# Reshaping an antibody against the ribonuclease P protein

A tyrosine on one of the target's strands lies where both antibody chains meet it, with lysines and arginines scattered across the surrounding site. The target is the protein component of ribonuclease P from Bacteroidota, and the binder is an antibody Fv. All structures and outcomes here are model predictions, so experiments could tell a different story.

Target: MERPLSAVPDQQFPKRERLTSKKKIEELFKKGSSVYLYPFRLQYLPGPPADDARPEVLFSVSKRYFKRAVDRNLIRRRLREAYRTSRAELLGGVPPAKLPACVAFVYTAKEPLAFDLLKKKLILVWQRMLLQEEPPKSSSK

Starting Fv: VH: EVQLQQSGAELVRPGASVKLSCTASGFSITNAEIHWVKQRPEQGLEWIGRIEPRNDRKRYAPKFQDKATITADTSSNTAYLQLSSLTSEDTAVYYCTRIDRFDPPGFDYWGQGTTLTVSS VL: DIQMTQTTSSLSASLGDRVTISCRASQDIDIMLNWYQQKPDGTVKLLIYYAKDLESGVPSRFSGSGSGTDYSLTISNLEQEDIATYFCQQSFSLSWTFGGGTKLEIK

Co-folded model of the target and the binder:
């Protein structure tokens, strides 16, 4: 059973799912894998996530294209909202072993996108990440 | 300052294997993906595959899955392309190129290319 | 695999002309398209990413456009240094592919 009969899909973005550890963020960008779909680069570490199976997530907007902090904060806010409202779809039906431990959504476009398009692209790049994910192999070609 | 220096031309016989090298300067390959591209005379470019040297994860185009092996040595800042069971179809110029992990996906710097000739 | 088609393999134009090079994808690639310039000596340079965004240091006479399956590179005010072969490339799928190239010559 996914939820109680009266419930809507879970759309919270609780503090536990926010990637804030400086050490973990460094590890993510130092050792993580990348996948691309406009307007995103996803940087991620393979999973599984810590206990209770939710990835830690961070949203990054480049100073290269958005010089003013207010503009970057607006985009981050839209990204957080897009993730929050999509989370049930992103995690639903995915075994914890296939989920990443942590993910950064790096926004690489020069312009802000409309929310509905941004949300659609966020779902697609996440799905691409899941398709790319496989266990590291020391003997793989 | 960013450069990718490739090993010299190779002349090899059919059935042999060859290992081509690509040494980076001006950046650490751990901050990039290293990709390999094939160009035959009068033909287009073909993507072979890539490596993420920081975590040793690889991906190959289906055509090259059983032909190519991409590796990297982060201590020497060098990536390698090994081609096995060579045939005349493998005669080409091979480029290494990179994607900076902080930029949108585009091959912003290319090596000078290595000419491989497979001749009996 | 996504096939990338540049139907014009060779193109002649005069200095100062506006030139447009076409690229078609076999399916929607969602503007995940790059343009490259390969000089006669083999040197390759990234011109355009995300279909329309100029790479740093590329002259503003280069521009890109398109969406879905149809894309183009435009060179305005053609200069001698623009003699090269131009390739499109999709980065949408997990297996990246290039167009066959368009060789540009100056009359």
């Amino acid at each position: 059973m996914e939820r109680p009969l009266s419930a809507v899909p879970d759309q919270q973005f609780p503090k536990r799912e926010r990637l804030t550890s400086k050490k973990k963020i460094e590890e993510l960008f130092k050792k993580g894998s990348s996948v691309y779909l406009y307007p995103f680069r996803l940087q991620y570490l393979p999973g599984p996530p810590a206990d209770d199976a939710r990835p830690e997530v961070l949203f990054s907007v480049s100073k290269r294209y958005f010089k003013r902090a207010v503009d970057r904060n607006l985009i981050r806010r839209r990204l957080r909202e897009a993730y929050r409202t999509s989370r049930a779809e992103l995690l639903g039906g995915v075994p914890p072993a296939k989920l990443p431990a942590c993910v950064a959504f790096v926004y690489t476009a020069k312009e802000p996108l409309a929310f509905d398009l941004l949300k659609k692209k966020l779902i697609l790049v996440w799905q691409r990440m899941l398709l790319q994910e496989e266990p590291p192999k020391s003997s793989s070609k | 300052e960013v450069q990718l220096q490739q090993s010299g031309a190779e002349l090899v016989r059919p059935g042999a294997s060859v290992k081509l090298s690509c040494t980076a300067s001006g950046f650490s390959i751990t901050n990039a993906e290293i990709h390999w591209v094939k160009q035959r005379p009068e033909q287009g470019l073909e993507w072979i595959g890539r490596i993420e040297p920081r975590n040793d994860r690889k991906r190959y185009a289906p055509k090259f899955q059983d032909k190519a092996t991409i590796t990297a040595d982060t201590s020497s800042n060098t990536a390698y392309l090994q081609l096995s069971s060579l045939t005349s179809e493998d005669t080409a110029v091979y480029y290494c190129t990179r994607i900076d992990r902080f930029d949108p996906p585009g091959f912003d710097y290319w090596g000078q290319g290595t000419t491989l000739t497979v001749s009996s | 695999d996504i096939q990338m088609t540049q139907t014009t393999s060779s193109l002649s134009a005069s200095l100062g002309d506006r030139v447009t090079i076409s690229c078609r994808a076999s399916q929607d690639i969602d503007i995940m398209l790059n343009w490259y310039q390969q000089k006669p000596d083999g040197t390759v340079k990234l011109l355009i990413y995300y279909a329309k965004d100029l790479e740093s240091g590329v002259p503003s006479r280069f521009s890109g456009s398109g969406s879905g399956t149809d894309y183009s590179l435009t060179i305005s005010n053609l200069e001698q240094e623009d003699i090269a072969t131009y390739f499109c490339q999709q980065s949408f799928s997990l297996s990246w592919t290039f167009g066959g190239g368009t060789k540009l010559e100056i009359k």

That tyrosine is Tyr36. Binder residues carry VH or VL and are numbered sequentially along each chain, while unprefixed residues belong to the target. Each round mutates the reference, the leading design at that point, and mutations carry forward only when they produce a new reference.

## Round 1: VL L54P + F92W

Q: In CDR-L2, VL Leu54 grazes Lys110. In CDR-L3, VL Phe92 rests on Leu37 and hydrogen-bonds to Arg128 through its backbone. What do proline and tryptophan do?

A: Predicted binding is essentially unchanged. The proline makes no lasting contact, while the tryptophan keeps both interactions, suggesting room for a larger ring.

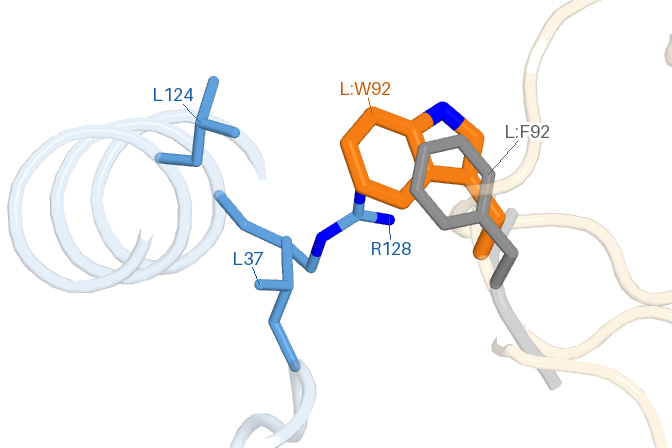
VL F92W near Leu37, Leu124 and Arg128, with the old side chain gray, the new one orange and target residues blue. Only one of the repeated predictions is pictured each time, with dashes for its possible hydrogen bonds; the description keeps to bonds found in a majority of the models.

## Round 2: VH P105Q + VL D30Y

Q: VH Pro105 in CDR-H3 lies against Tyr36, and VL Asp30 in CDR-L1 forms a salt bridge with Lys121. How do glutamine and tyrosine fare?

A: The predicted loss is large, and no reliable bound arrangement emerges. Either a loosened loop or the missing charge could be responsible.

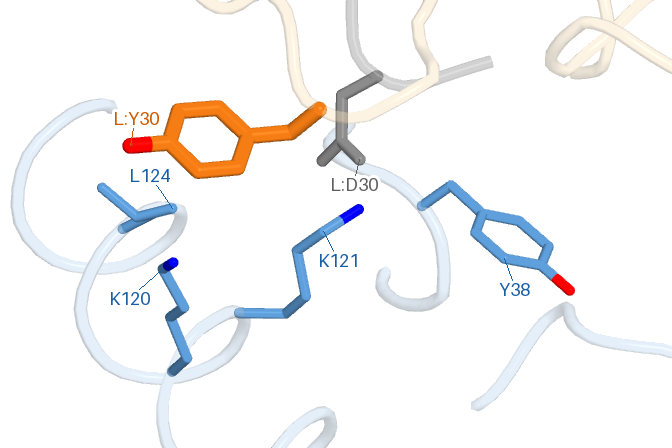
VL D30Y near Tyr38, Lys120, Lys121 and Leu124.

## Round 3: VH R57K + VL D53N

Q: VH Arg57 in CDR-H2 hydrogen-bonds to Ser33 and pairs with Glu133, while VL Asp53 in CDR-L2 leans on Lys110. Do conservative swaps matter?

A: They are predicted to be harmless. The lysine keeps both interactions, probably because it keeps the charge, and the asparagine only brushes Lys110. Hydrogen bonds from VH Glu52 to Ser34 and VH Asn55 to Ser33 disappear without evident cost.

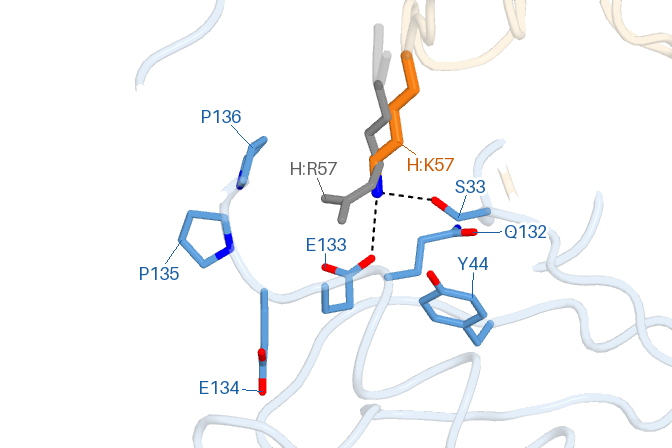
VH R57K near Ser33, Gln132, Glu133 and Glu134.

## Round 4: VH E52R

Q: VH Glu52 in CDR-H2 sits against Ser33, hydrogen-bonding to it and to the Ser34 backbone. What follows from reversing its charge?

A: Predicted affinity decreases sharply, and the complex cannot be modelled with confidence. Arginine probably fails to replace a hydrogen-bond acceptor, and it brings bulk and positive charge to an already basic surface.

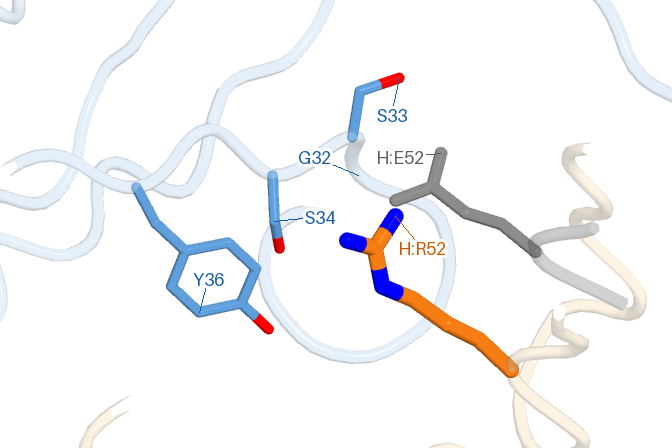
VH E52R near Gly32, Ser33, Ser34 and Tyr36.

## Round 5: VH R57Y + VL Y49F

Q: VH Arg57 holds Ser33 and Glu133, and the framework residue VL Tyr49 hydrogen-bonds to Tyr65. What happens with tyrosine and phenylalanine in their places?

A: Predicted binding is stronger, and this becomes the reference. VH Tyr57 skims Gln132 and Glu134, while VL Phe49 settles against Lys110. With polar bonds lost, the contacts do not explain the gain, and neither mutation can claim it alone.

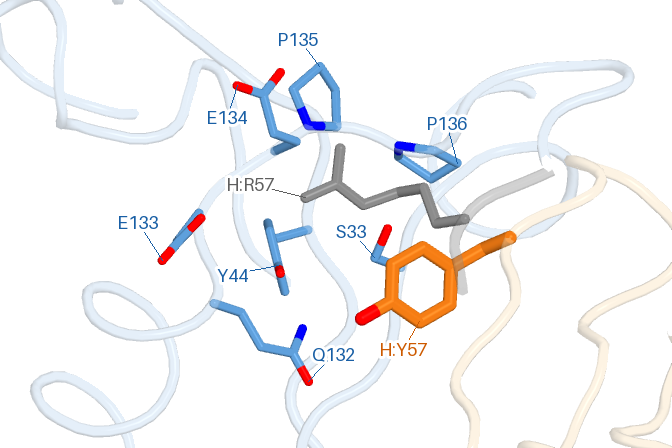
VH R57Y near Ser33, Gln132, Glu133, Glu134 and Pro135.

## Round 6: VH N55V + VL L54D

Q: VH Asn55 in CDR-H2 touches Lys31 and hydrogen-bonds to the backbone of Lys31 and Gly32. VL Leu54 bonds to Lys110 through its own backbone. What about valine and aspartate?

A: The pair underperforms in silico. The aspartate keeps its backbone bond, but the valine merely rests against Lys31 and Gly32, and VH Asp100 loses a backbone bond to Arg41. Valine's lack of a polar group is a plausible cause.

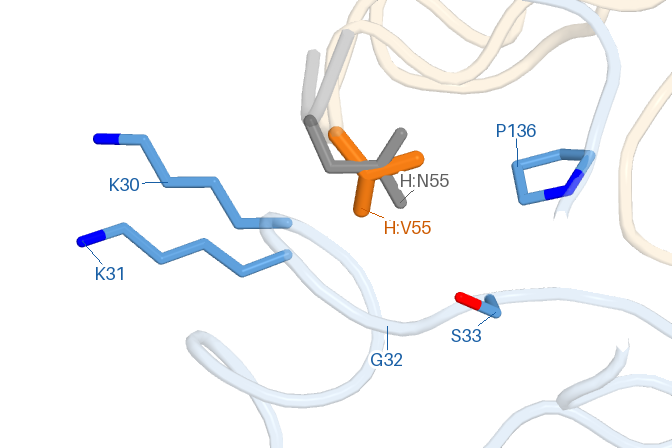
VH N55V near Lys30, Lys31, Gly32 and Ser33.

## Round 7: VH D56E + R59T

Q: In CDR-H2, VH Asp56 brushes Lys137, Ser138 and Ser139, and VH Arg59 brushes Gln132. What do glutamate and threonine bring?

A: Predicted affinity holds level. Neither new residue keeps a lasting contact. VH Tyr57 gains Pro135, while VH Gln65 loses its backbone bond to Lys141. The original light contacts apparently contribute little.

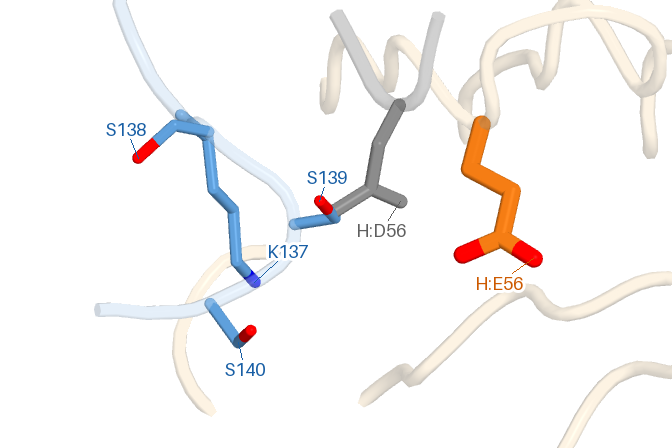
VH D56E near Lys137, Ser138, Ser139 and Ser140.

## Round 8: VH R50S + VL F92V

Q: VH Arg50 in CDR-H2 lightly touches Ser34, Tyr36 and Gln132. VL Phe92 lies against Leu37 and Arg128, with a backbone bond to the latter. What if both shrink?

A: Predicted binding is far weaker, with no trustworthy placement of the antibody. Since tryptophan is tolerated at VL 92, that position may need a broad ring, though the VH mutation could equally be the cause.

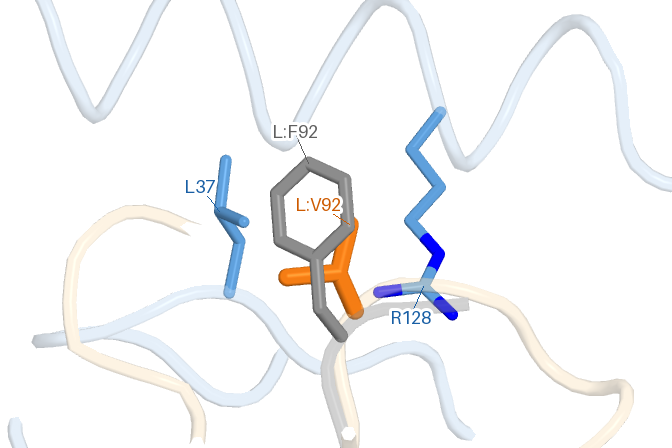
VL F92V near Leu37 and Arg128.

## Round 9: VH E52V + K58T

Q: VH Glu52 hydrogen-bonds to the Ser34 backbone, and VH Lys58, also in CDR-H2, grazes Lys141. How do valine and threonine compare?

A: The result is a predicted loss. The valine loses contact, the threonine just reaches Pro136, and VH Asn55 releases Gly32. A new salt bridge from VL Glu55 to Arg64 does not compensate. Like arginine, valine cannot accept the glutamate's hydrogen bond, which may explain the decline.

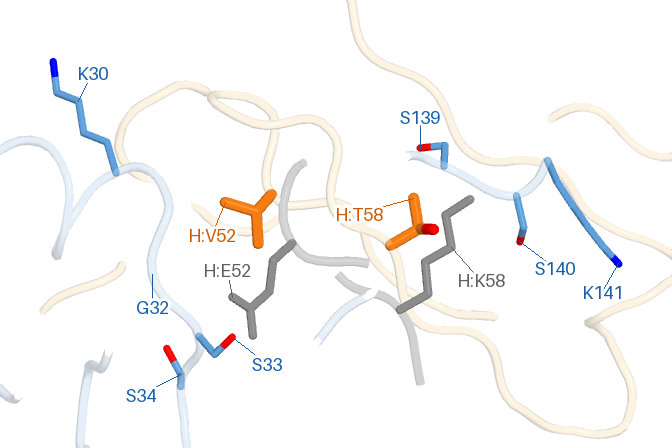
VH E52V + K58T near Ser33, Ser34, Ser140 and Lys141.

## Round 10: VH E33Y + VL D30L

Q: VH Glu33 in CDR-H1 lies against Tyr36, hydrogen-bonds to it and pairs with Arg41. VL Asp30 pairs with Lys121. What happens when both become neutral?

A: This is predicted to be very harmful, and the binding mode becomes uncertain. Removing acids that face basic partners is the likely reason, although their shares cannot be separated.

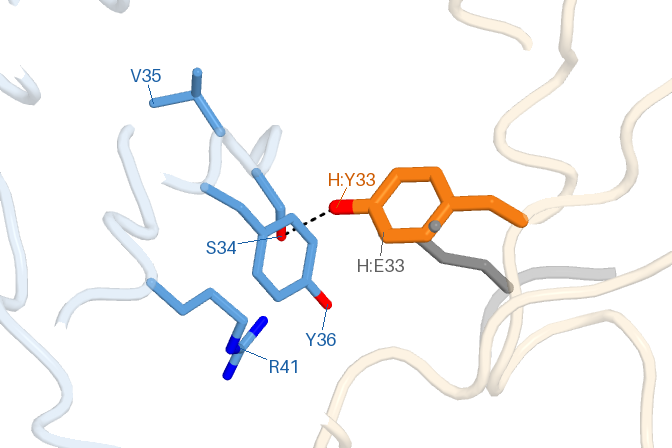
VH E33Y near Ser34, Val35, Tyr36 and Arg41.

## Round 11: VH D100S + VL Y50M

Q: VH Asp100 in CDR-H3 makes a backbone bond to Arg41. VL Tyr50 in CDR-L2 covers Tyr38 and Thr108, hydrogen-bonding to the threonine. What do serine and methionine do?

A: Predicted affinity decreases. The antibody shifts, with the serine disengaged and the methionine against Tyr36 and Tyr38. VL Leu94 gains Arg128, Leu131 and Gln132, but the losses include VH Glu33's bond to Tyr36 and VH Arg54's contact with Lys30. The original residues may help hold the antibody in register.

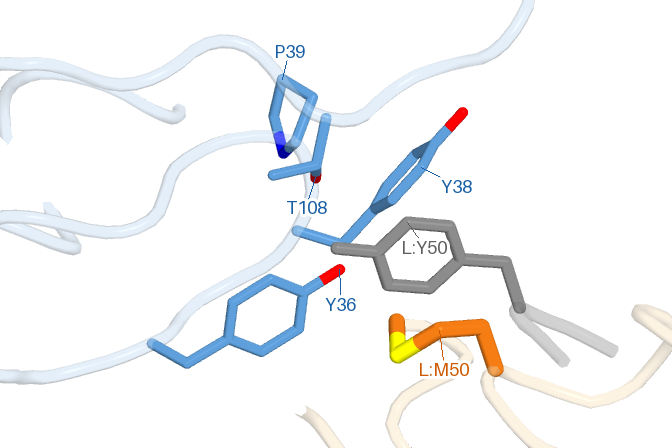
VL Y50M near Tyr36, Tyr38, Pro39 and Thr108.

## Round 12: VH I99L + F102L

Q: In CDR-H3, VH Ile99 skirts Tyr36 and Arg41, and VH Phe102 rests on Phe29. What does leucine do at both positions?

A: Predicted binding falls steeply, leaving no dependable model of the complex. Hydrophobicity alone seems insufficient: the aromatic ring, the isoleucine's branching or both may matter.

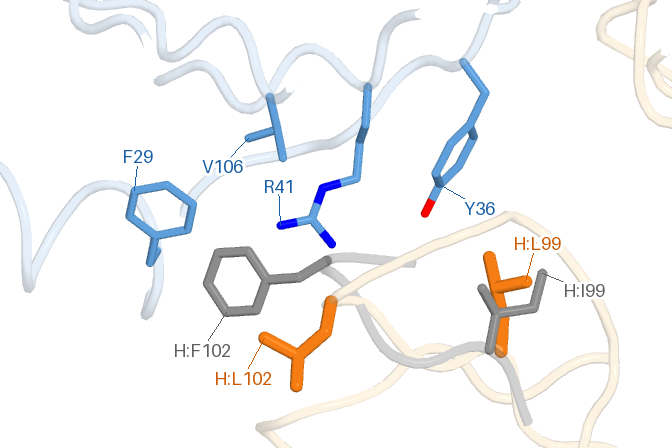
VH I99L + F102L near Phe29, Tyr36, Arg41 and Val106.

## Round 13: VH K58T + G106M

Q: VH Lys58 grazes Lys141, and VH Gly106 in CDR-H3 has no lasting target contact. How does threonine fare when paired with methionine?

A: The design outperforms the reference in silico and replaces it. The threonine hydrogen-bonds to the Lys137 backbone, and the methionine brushes Arg64 and Tyr65. VH Asp103 and VL Glu55 gain contacts with Arg64, and VL Phe49 meets Tyr65, while bonds from VH Gln65 to Lys141 and VH Arg101 to Phe29 lapse.

Either mutation could contribute. The threonine's presence here also points toward VH E52V as the liability in round 9.

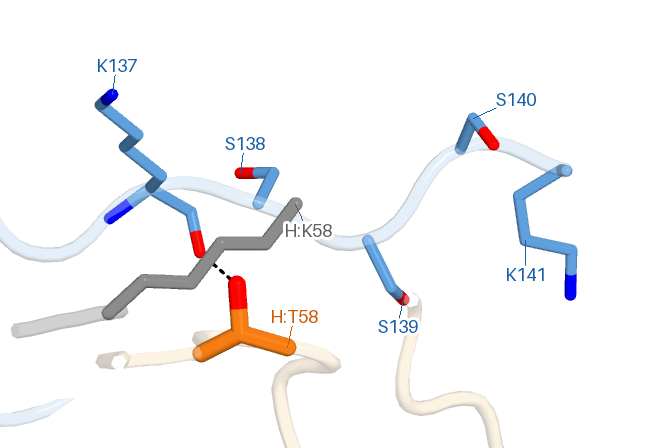
VH K58T near Lys137, Ser138, Ser139, Ser140 and Lys141.

## Round 14: VL F49R + D53S

Q: VL Phe49 lies against Tyr65 and Lys110. VL Asp53 also touches Lys110, but sits near the like-charged Glu111. What do arginine and serine change?

A: They bring a large predicted loss. The arginine keeps both contacts and hydrogen-bonds to Tyr65 and the Thr108 backbone, yet places its charge beside Lys110, which the serine only grazes. VH Asp100 gains a salt bridge to Arg64 as VH Asp103 and VL Glu55 lose contacts there. Since neutral asparagine is tolerated at VL 53, repulsion from the arginine is the likelier explanation.

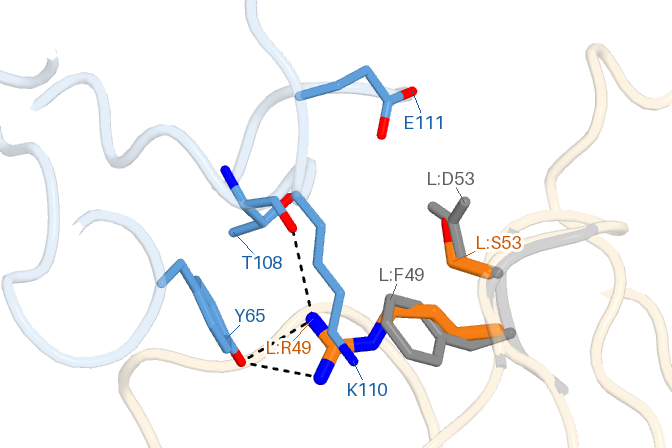
VL F49R + D53S near Tyr65, Thr108, Lys110 and Glu111.

## Round 15: VH R54Y

Q: VH Arg54 in CDR-H2 rests against Lys30. What does tyrosine do there?

A: Predicted affinity increases greatly, giving a new reference. The tyrosine keeps the Lys30 contact and hydrogen-bonds to Arg41. VH Glu52 now bonds to Ser34 and pairs with Arg41, and VH Asp56 makes a backbone bond with Ser138. This mutation acts alone, probably by removing positive charge from a basic patch while offering a ring and a hydroxyl.

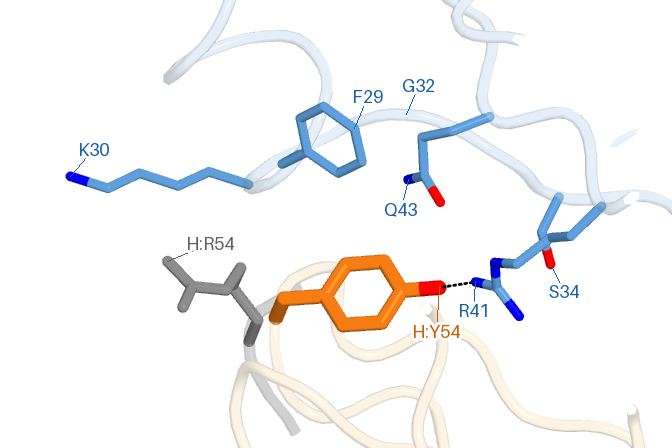
VH R54Y near Phe29, Lys30, Ser34 and Arg41.

## Round 16: VH P104Q + VL D30Y

Q: VH Pro104 in CDR-H3 nestles against Tyr65 and Thr108, and VL Asp30 still pairs with Lys121. What comes of glutamine and tyrosine here?

A: Predicted binding is much weaker, and the antibody finds no convincing position. Every replacement of VL Asp30 accompanies such a collapse, which suggests its salt bridge matters. It never changes alone, however, and the proline may be needed to shape the loop.

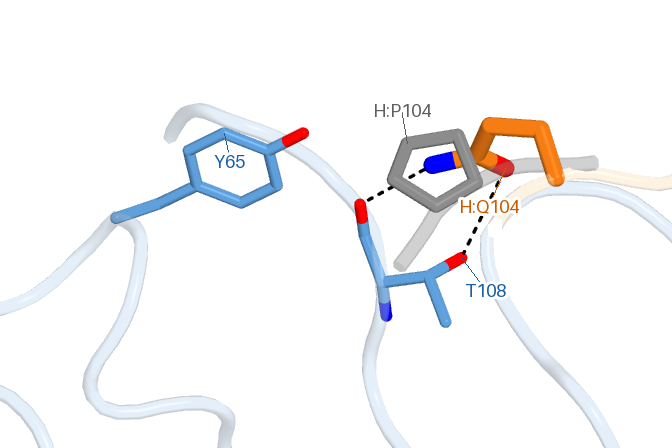
VH P104Q near Tyr65 and Thr108.

## Round 17: VH M106A

Q: VH Met106 brushes Arg64 and Tyr65. What if it is trimmed to alanine?

A: The change is predicted to be neutral, so the reference stays. The alanine has no lasting contact, while VH Asp56 gains Ser139, and VH Tyr60 and VH Gln65 reach Lys141. The long side chain seems dispensable, although this does not show that glycine would serve equally well.

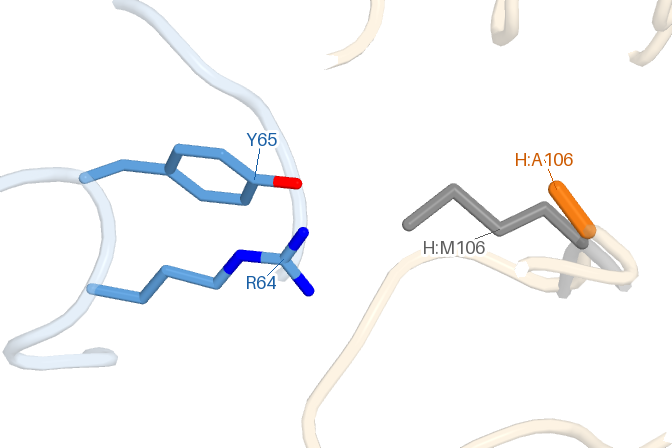
VH M106A near Arg64 and Tyr65.

## What this target wants

The best design is that of round 15, carrying VH R54Y + R57Y + K58T + G106M and VL Y49F. Its interface is confidently modelled, and its predicted binding is far stronger than the starting antibody's.

Final Fv: VH: EVQLQQSGAELVRPGASVKLSCTASGFSITNAEIHWVKQRPEQGLEWIGRIEPYNDYTRYAPKFQDKATITADTSSNTAYLQLSSLTSEDTAVYYCTRIDRFDPPMFDYWGQGTTLTVSS VL: DIQMTQTTSSLSASLGDRVTISCRASQDIDIMLNWYQQKPDGTVKLLIFYAKDLESGVPSRFSGSGSGTDYSLTISNLEQEDIATYFCQQSFSLSWTFGGGTKLEIK

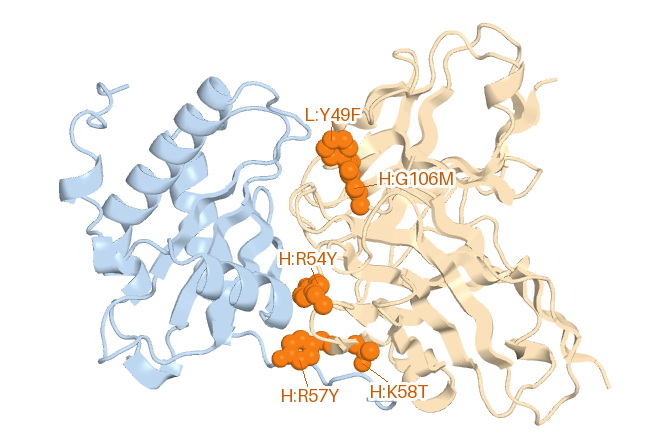
The whole final complex, with the target pale blue, the binder pale orange and the side chains that differ from the start as orange spheres.

The predictions favor acids opposite the target's basic residues: VH Glu33 and VH Glu52 at Arg41, VH Asp103 and VL Glu55 at Arg64, and VL Asp30 at Lys121.

They also favor aromatic rings, most clearly VH Tyr54 by Lys30 and Arg41. VH Phe102 covers Phe29 and Val106, VL Tyr50 covers Tyr38 and Thr108, VL Phe49 meets Tyr65, and phenylalanine or tryptophan at VL 92 covers Leu37. VH Pro104 and VH Pro105 fit against Tyr65 and Tyr36, respectively.

In CDR-H2, the favored design uses polar VH Asn55 and VH Thr58 to bond to the target's backbone, with VH Tyr57 lying along Glu134, Pro135 and Lys137. Much of this evidence comes from paired mutations, so individual requirements remain inferences.

The predictions argue against adding positive charge at VH 52 or VL 49, stripping away paired acids, and replacing interface rings or prolines with aliphatic or flexible side chains. Extra hydrogen bonds appear to be a poor trade when they bring like charges together.